The target is a cation transporter from Campylobacter, possibly just one domain of it.

Target sequence: MIQKYEISGLCCSNCAAKIEANIAKLDGVNEASINYIGMKILLDFDESKKDEILKATQNIMNKIEPGMSIKF

Starting nanobody, numbered sequentially along the chain: QVQLVESGGGLVQAGGSLRLSCAASGRTDSISAFGWFRQAPGKERESVAAIKLKDGKTHYADSVKGRFTISRDNSKNTVYLQMNSLKPEDTAVYYCAAEVESVRESERDEIYWGQGTQVTVSS

A model of the two together, with the target as the first chain:
Amino acid sequence: MIQKYEISGLCCSNCAAKIEANIAKLDGVNEASINYIGMKILLDFDESKKDEILKATQNIMNKIEPGMSIKF
Amino acid sequence: QVQLVESGGGLVQAGGSLRLSCAASGRTDSISAFGWFRQAPGKERESVAAIKLKDGKTHYADSVKGRFTISRDNSKNTVYLQMNSLKPEDTAVYYCAAEVESVRESERDEIYWGQGTQVTVSS
């Protein structure tokens, strides 16, 4: 399933690339793409693993860019 | 359906300033955000700044924060990038981009790109 979530606090394009790469490695994730223009993230993932993936996504963001937030 | 034309690039000495403009035409009522990107020779294209039209929120790359300002003309479909305290490292082709949000939440948004304008900062 494809879902778009609002993000804020993104201050670094290198940080965005790291976040994308780490989320894309998660089991059940087909795509993770940060839209620096719209300040949102697109996730394409296995719907049956939604809760696990969203929790892991938040943890990855907090680790790489603590000032960043995502609105589920 | 959206066309973007950048202007304002050129050659400038380090410490100088330039103002880039991006004029949008076509179905501009659908644009939700504008962004500026740049690509230096031999490097990947990187994001520089963006502005959301709905609430006017902005964000910047760390490398330009405090020196560059993105803004828009509310009466025109034009977005600007004011570049101050320019460094040789800022030398790149600068691209304007516009986002058109998909009608459906489960579909990808569309991104339109301009042709780019060269900015060269000499020491």
């Amino acid at each position: 399933m494809i879902q778009k979530y609002e993000i804020s606090g993104l201050c670094c394009s290198n940080c965005a690339a790291k976040i994308e790469a780490n989320i894309a490695k998660l089991d059940g994730v087909n795509e993770a793409s940060i839209n620096y223009i719209g300040m949102k993230i697109l996730l394409d993932f296995d719907e049956s693993k939604k809760d696990e993936i969203l929790k892991a996504t938040q943890n990855i963001m907090n680790k790489i860019e603590p000032g960043m937030s995502i609105k589920f | 359906q959206v066309q973007l034309v950048e202007s304002g690039g050129g050659l400038v000495q380090a410490g100088g300033s330039l103002r880039l403009s991006c004029a949008a035409s076509g179905r501009t009522d659908s644009i939700s955000a504008f962004g500026w990107f740049r690509q230096a020779p031999g490097k990947e294209r990187e994001s520089v700044a963006a502005i959301k039209l709905k609430d006017g929120k902005t964000h910047y790359a760390d490398s330009v924060k405090g020196r560059f300002t993105i803004s828009r003309d509310n009466s025109k479909n034009t977005v600007y990038l004011q570049m101050n305290s320019l460094k040789p490292e800022d030398t790149a082709v600068y691209y304007c981009a516009a986002e058109v949000e998909s009608v459906r939440e489960s579909e990808r948004d569309e991104i339109y790109w301009g042709q780019g304008t060269q900015v060269t900062v000499s020491s």

Every structure and outcome here comes from computational prediction, and none is measured in an assay.

## Positions 33 and 34

Would the binder hold the target more weakly or more strongly with Ala33Gly and Phe34Ile? More strongly, the prediction says, so this candidate becomes the parent.

In CDR1, Ala33 packs against target Ile37, whereas Gly33 only grazes it, as does either residue at 34. Binder Ser47 and Lys52 gain hydrogen bonds to target Ser13 and Gly38, though some packing is lost. Smaller residues may let the binder settle differently, but neither change can be credited alone.

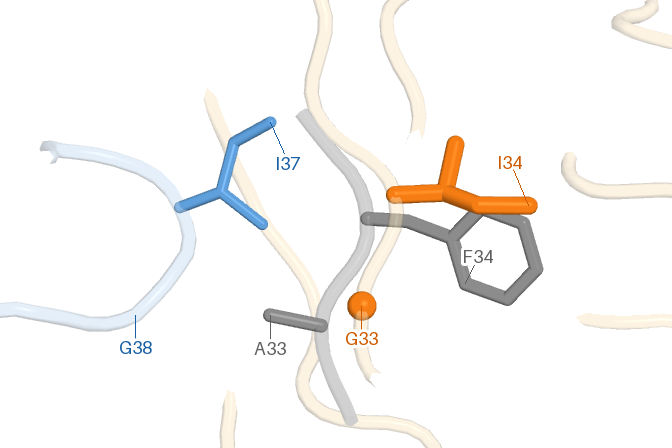
Ala33Gly and Phe34Ile near target Ile37 and Gly38, with old side chains gray, new ones orange and target residues blue. Each close-up shows one of several predicted models, with close polar atoms joined by dashes; some don't hold up in repeat predictions, and the text doesn't count them.

## Positions 99 and 104

Is it true that Glu99Gln with Arg104Gly changes binding very little? No, predicted binding deteriorates sharply, and the parent stays.

In CDR3, Glu99 hydrogen-bonds to target Asn35, packs against Ile37 and forms a salt bridge with Lys40, while binder Arg104 skims target Lys4. Glutamine removes a charge and glycine may loosen the loop, but without a reliable docked structure the cause is uncertain.

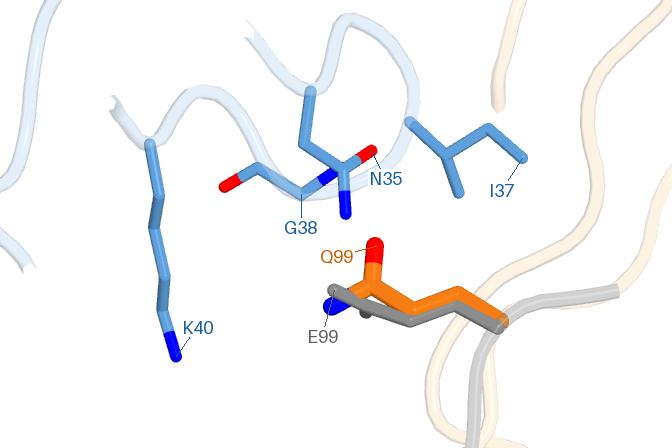
Glu99Gln with target Asn35, Ile37, Gly38 and Lys40.

## Positions 99 and 106

Do Glu99Asp and Ser106Arg improve recognition of the target? No, predicted recognition is about the same, and neither is kept.

Asp99 preserves glutamate's contacts with target Asn35, Ile37 and Lys40, so a shorter acid apparently reaches well enough. Binder position 106 only brushes target Ile2, before and after.

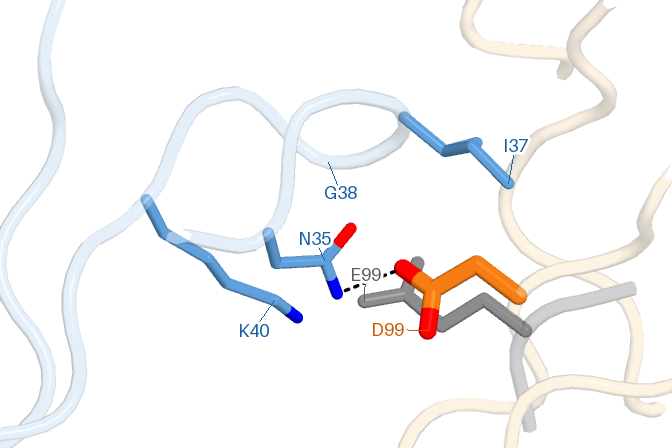
Glu99Asp with target Asn35, Ile37, Gly38 and Lys40.

## Position 111

Is Ile111Met bad news for binding? No, the prediction is neutral, and the parent stands.

Binder Ile111 lies at the fringe of target Asn35 and Ile37. The more flexible methionine packs against Ile37, as does binder Ala50 now, yet the added contact brings no clear benefit.

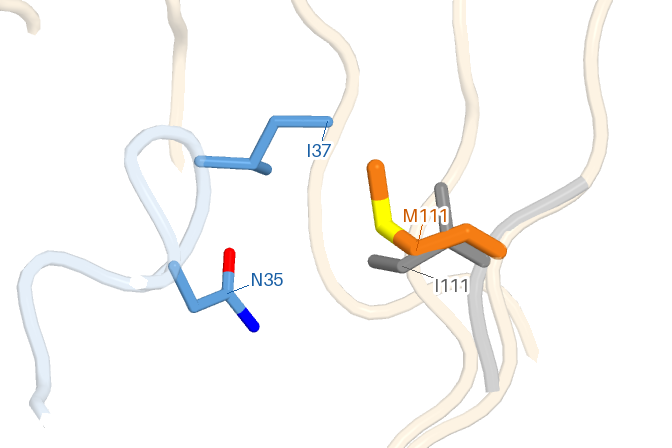
Ile111Met beside target Asn35 and Ile37.

## Positions 105 and 108

What do Glu105Asp and Arg108Ile do to binding strength? It is predicted to fall steeply, so both are dropped.

Binder Glu105 hardly meets target Lys4, but binder Arg108 forms salt bridges with target Glu31 and Asp44 and rests on Leu42. Isoleucine cannot pair with acids, although with paired changes and no dependable binding geometry, that loss need not be the cause.

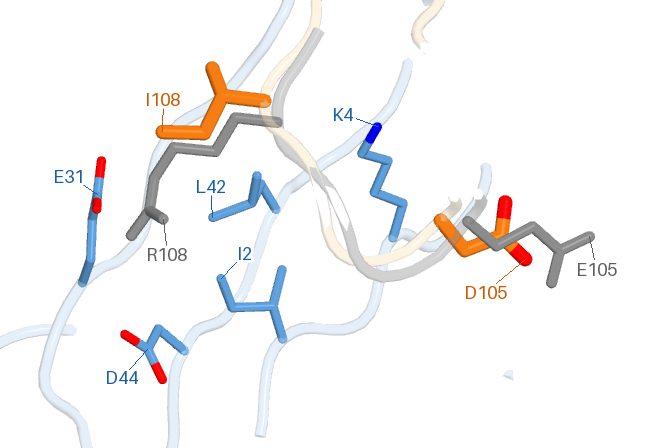
Arg108Ile and Glu105Asp with target Lys4, Glu31, Leu42 and Asp44.

## Positions 35 and 101

Do Gly35Trp and Glu101Arg reduce affinity? Yes, predicted affinity drops greatly, and the parent remains.

Binder Gly35 sits near target Ile37, where tryptophan may not fit. Binder Glu101 forms a salt bridge with target Lys40, which arginine would tend to repel. Either could explain why no convincing complex emerges.

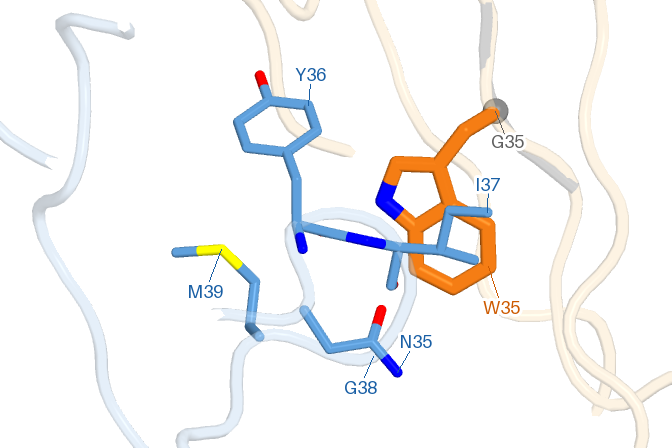
Gly35Trp, overlaid on the parent's pose, with target Asn35, Tyr36, Ile37, Gly38 and Met39.

## Position 98

Would the Ala98Thr candidate bind more weakly than the parent, or more strongly? More weakly, by prediction, so alanine stays.

Both residues make only glancing contact with target Ile37, but binder Phe37 loses its packing against target Tyr36. Branched threonine may disturb the base of CDR3.

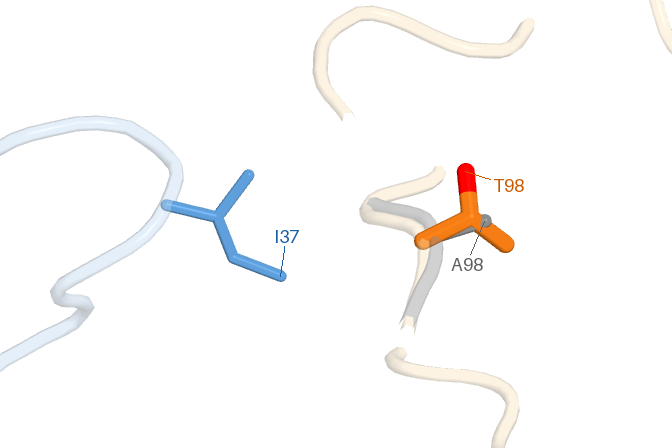
Ala98Thr near target Ile37.

## Positions 52 and 101

Do Lys52Arg and Glu101Asp leave binding much as it is? No, computed binding deteriorates, and neither is retained.

In CDR2, Lys52 packs against target Gly38 and hydrogen-bonds to its backbone. Arg52 instead forms a salt bridge with target Glu6, while binder Asp101 still pairs with target Lys40. Despite gains elsewhere, binder Ser47 and Asp62 let go of target Ser13 and Cys11. Preserving charge does not guarantee preserving fit.

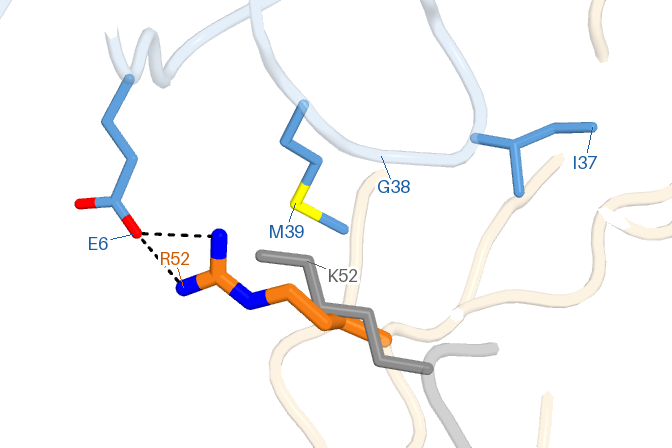
Lys52Arg with target Glu6, Ile37, Gly38 and Met39.

## Position 59

Does His59Arg improve recognition? No, modelled recognition is far worse, so histidine stays.

In CDR2, His59 packs against target Tyr36 and Met39 and hydrogen-bonds to the Tyr36 backbone. Arginine adds a bond to the Ile37 backbone but stops packing on Tyr36. Binder Phe37, Ser47 and Asp62 also lose contacts, suggesting that the compact ring helps seat this whole face.

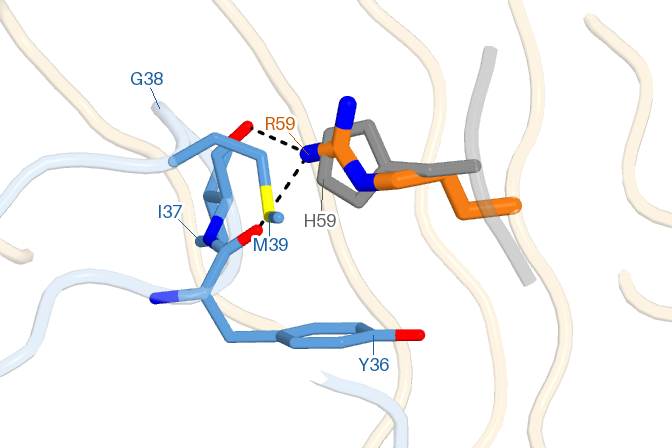
His59Arg with target Tyr36, Ile37, Gly38 and Met39.

## Positions 97 and 108

Are Ala97Ile and Arg108Val bad news for binding? Yes, predicted binding suffers badly, and both are discarded.

Binder Ala97 just reaches target Ile37, and isoleucine might crowd the base of CDR3. Valine at 108 cannot make arginine's salt bridges to target Glu31 and Asp44. The candidate has no trustworthy placement, so the blame cannot be divided.

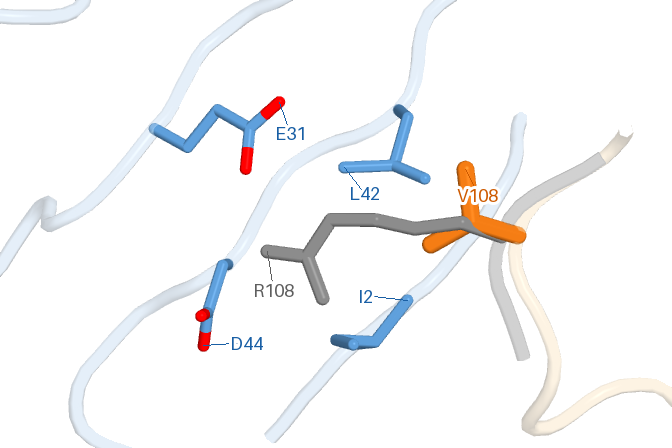
Arg108Val, overlaid on the parent's pose, with target Ile2, Glu31, Leu42 and Asp44.

## Position 105

How does Glu105Lys affect binding strength? Predicted strength increases, making this the new parent.

Binder Glu105 only skirts target Lys4, whereas Lys105 forms a backbone-to-backbone hydrogen bond with it. The backbone of binder Arg104 also bonds to Lys4, and binder Asp109 packs against it. Charge pairing cannot explain a lysine meeting a lysine, so the change probably helps CDR3 lie along the target strand.

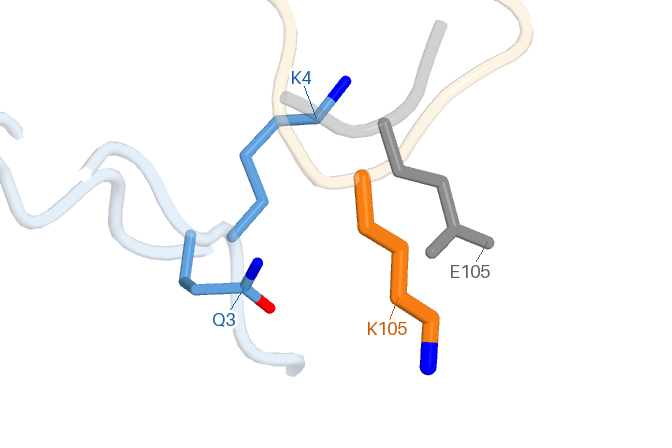
Glu105Lys beside target Gln3 and Lys4.

## Positions 33 and 106

Do Gly33Arg and Ser106Leu reduce affinity? Yes, expected affinity falls sharply, and the parent is unchanged.

Binder Gly33 lightly contacts target Ile37, and binder Ser106 skims target Ile2 and Gln3. A long, positive arginine may fit poorly near Ile37 and Lys40, but no credible complex is available to check this or to clear leucine.

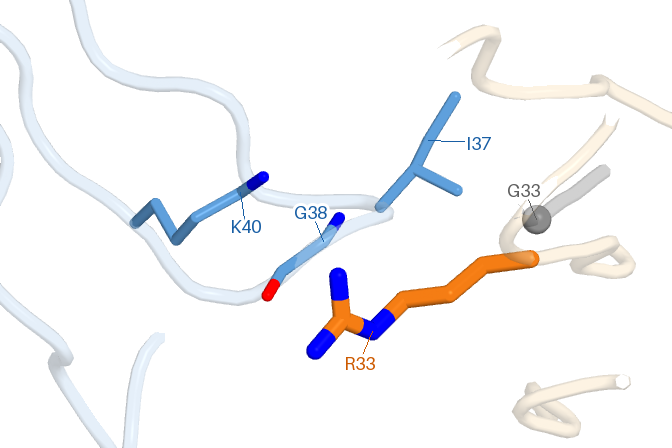
Gly33Arg with target Ile37, Gly38 and Lys40.

## Position 111 again

With Lys105 in place, would Ile111Met bind more weakly or more strongly? Neither, as the prediction is roughly equal, and isoleucine stays.

Binder Met111 and Ala50 again gain packing against target Ile37. Either hydrophobic residue seems adequate at 111.

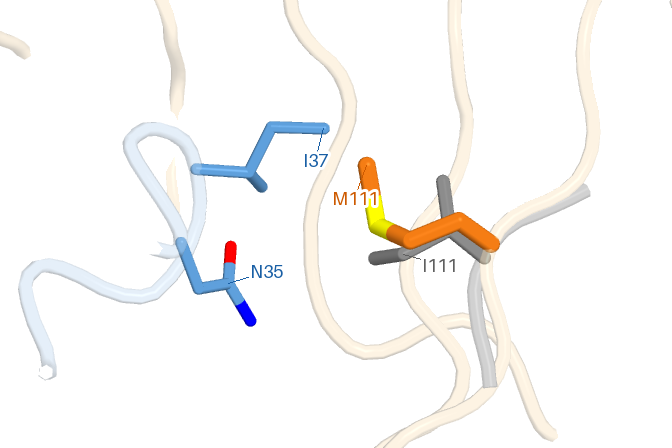
Ile111Met near target Asn35 and Ile37.

## Positions 104 and 107

Is it true that Arg104Val with Glu107Ser makes little difference? No, predicted binding deteriorates, so the parent stands.

Ser107 keeps glutamate's backbone hydrogen bond to target Lys4, but Val104 loses arginine's. Binder Lys105 also loses its bond to Lys4, and Asp109 its packing there. These side chains probably matter through the shape they give CDR3.

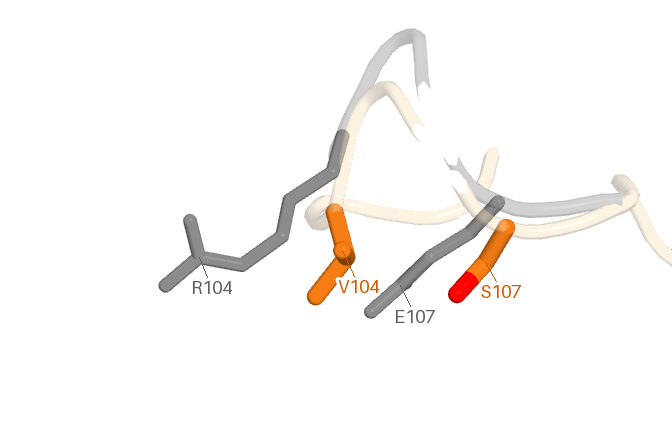
Glu107Ser and Arg104Val, with no target residue close enough to be drawn.

## Positions 99 and 108

Do Glu99Gly and Arg108Pro improve recognition? Yes, predicted recognition improves, and both pass into the new parent.

Gly99 gives up glutamate's contacts, including the salt bridge to target Lys40. Pro108 leaves target Glu31 and Leu42 and packs against Ser33. The binder shifts: its Ser32 bonds to the backbone of target Gly38, its Ser47 trades target Tyr36 for Leu10, and its Lys52 packs against target Glu6. Glycine's small size and proline's rigidity may together permit a fit that outweighs the lost salt bridges.

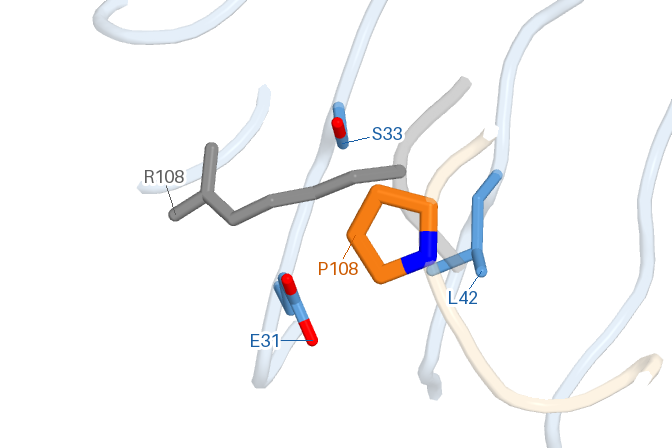
Arg108Pro, with the old binder laid onto the new pose, near target Glu31, Ser33 and Leu42.

## Positions 32 and 33

Are Ser32Gly and Gly33Val bad news for binding? Yes, modelled binding suffers heavily, and neither is adopted.

Gly32 loses serine's hydrogen bond to the backbone of target Gly38. Val33 presses against target Ile37, Gly38 and Met39, where glycine made little contact, while binder Lys52 and Lys54 lose contacts with target Glu6. The added bulk may displace CDR2, though the missing serine could matter as much.

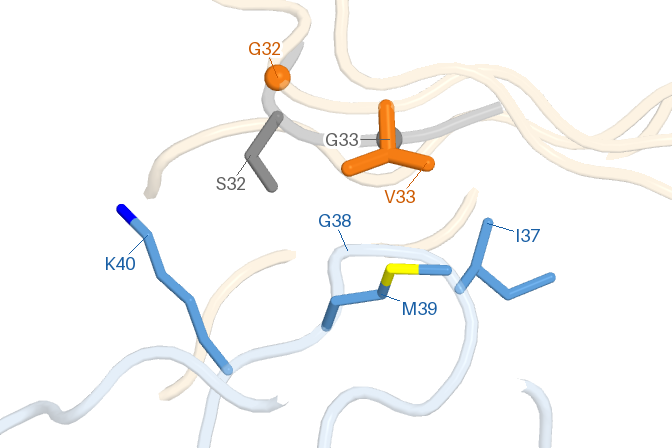
Gly33Val and Ser32Gly with target Ile37, Gly38, Met39 and Lys40.

## Positions 59 and 99

What impact do His59Thr and Gly99Ser have on binding strength? A large decrease is predicted, so the parent stays.

Binder His59 now packs across target Ser8, Gly9, Leu10 and Met39. Threonine bonds to the Leu10 backbone but packs only against Met39. Binder Ser99 engages target Asn35 and Ile37, yet the contacts that Ser32, Ser47 and Lys52 gained in the shift disappear. Either change may undo that fit.

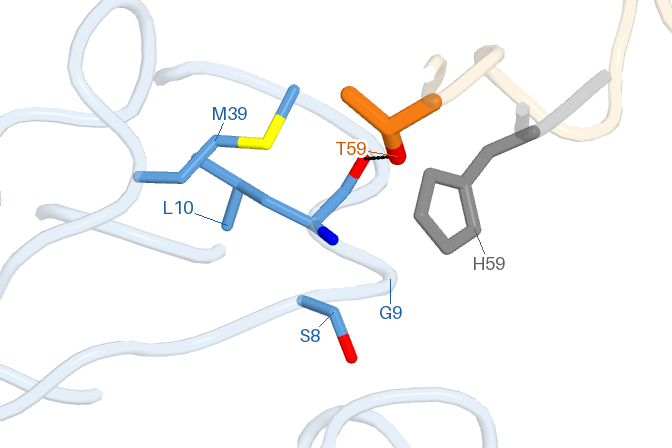
His59Thr with target Ser8, Gly9, Leu10 and Met39.

## What this target wants

The best design carries Ala33Gly, Phe34Ile, Glu99Gly, Glu105Lys and Arg108Pro. It is predicted to bind far better than the start, with a confidently modelled interface.

Final sequence: QVQLVESGGGLVQAGGSLRLSCAASGRTDSISGIGWFRQAPGKERESVAAIKLKDGKTHYADSVKGRFTISRDNSKNTVYLQMNSLKPEDTAVYYCAAGVESVRKSEPDEIYWGQGTQVTVSS

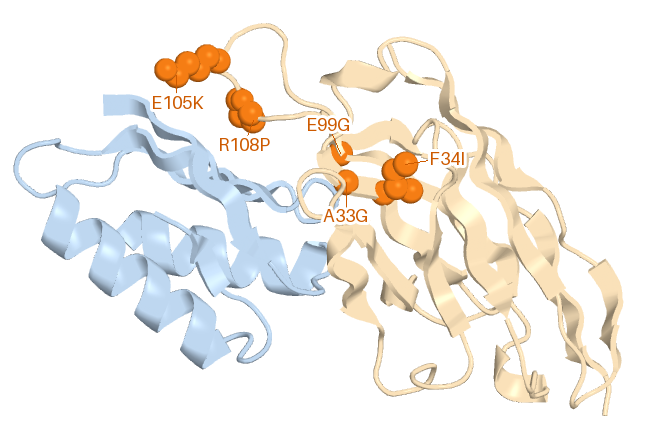
The final complex, with the target pale blue, the binder pale orange and side chains that differ from the start as orange spheres.

The predictions favor hydrophobic side chains at binder positions 37, 97, 111 and 113 around target Ile37, and a histidine ring at 59 across target Leu10 and Met39. Binder Ser32 supplies a hydroxyl for the backbone of target Gly38. Binder Lys52 and Lys54 complement target Glu6, while binder Glu101 and Asp109 meet target Lys40, with Asp109 also reaching Lys4.

They also favor a CDR3 whose backbone bonds to target Lys4 and Asn35, with lysine at binder position 105 and glycine at 99 paired with proline at 108. They argue against replacing binder His59 or enlarging Ala98 and, less certainly because those changes came in pairs, against bulk at 33, 35 and 97 or a positive charge at 101. An extra contact is a poor trade if it unseats the rest of the interface.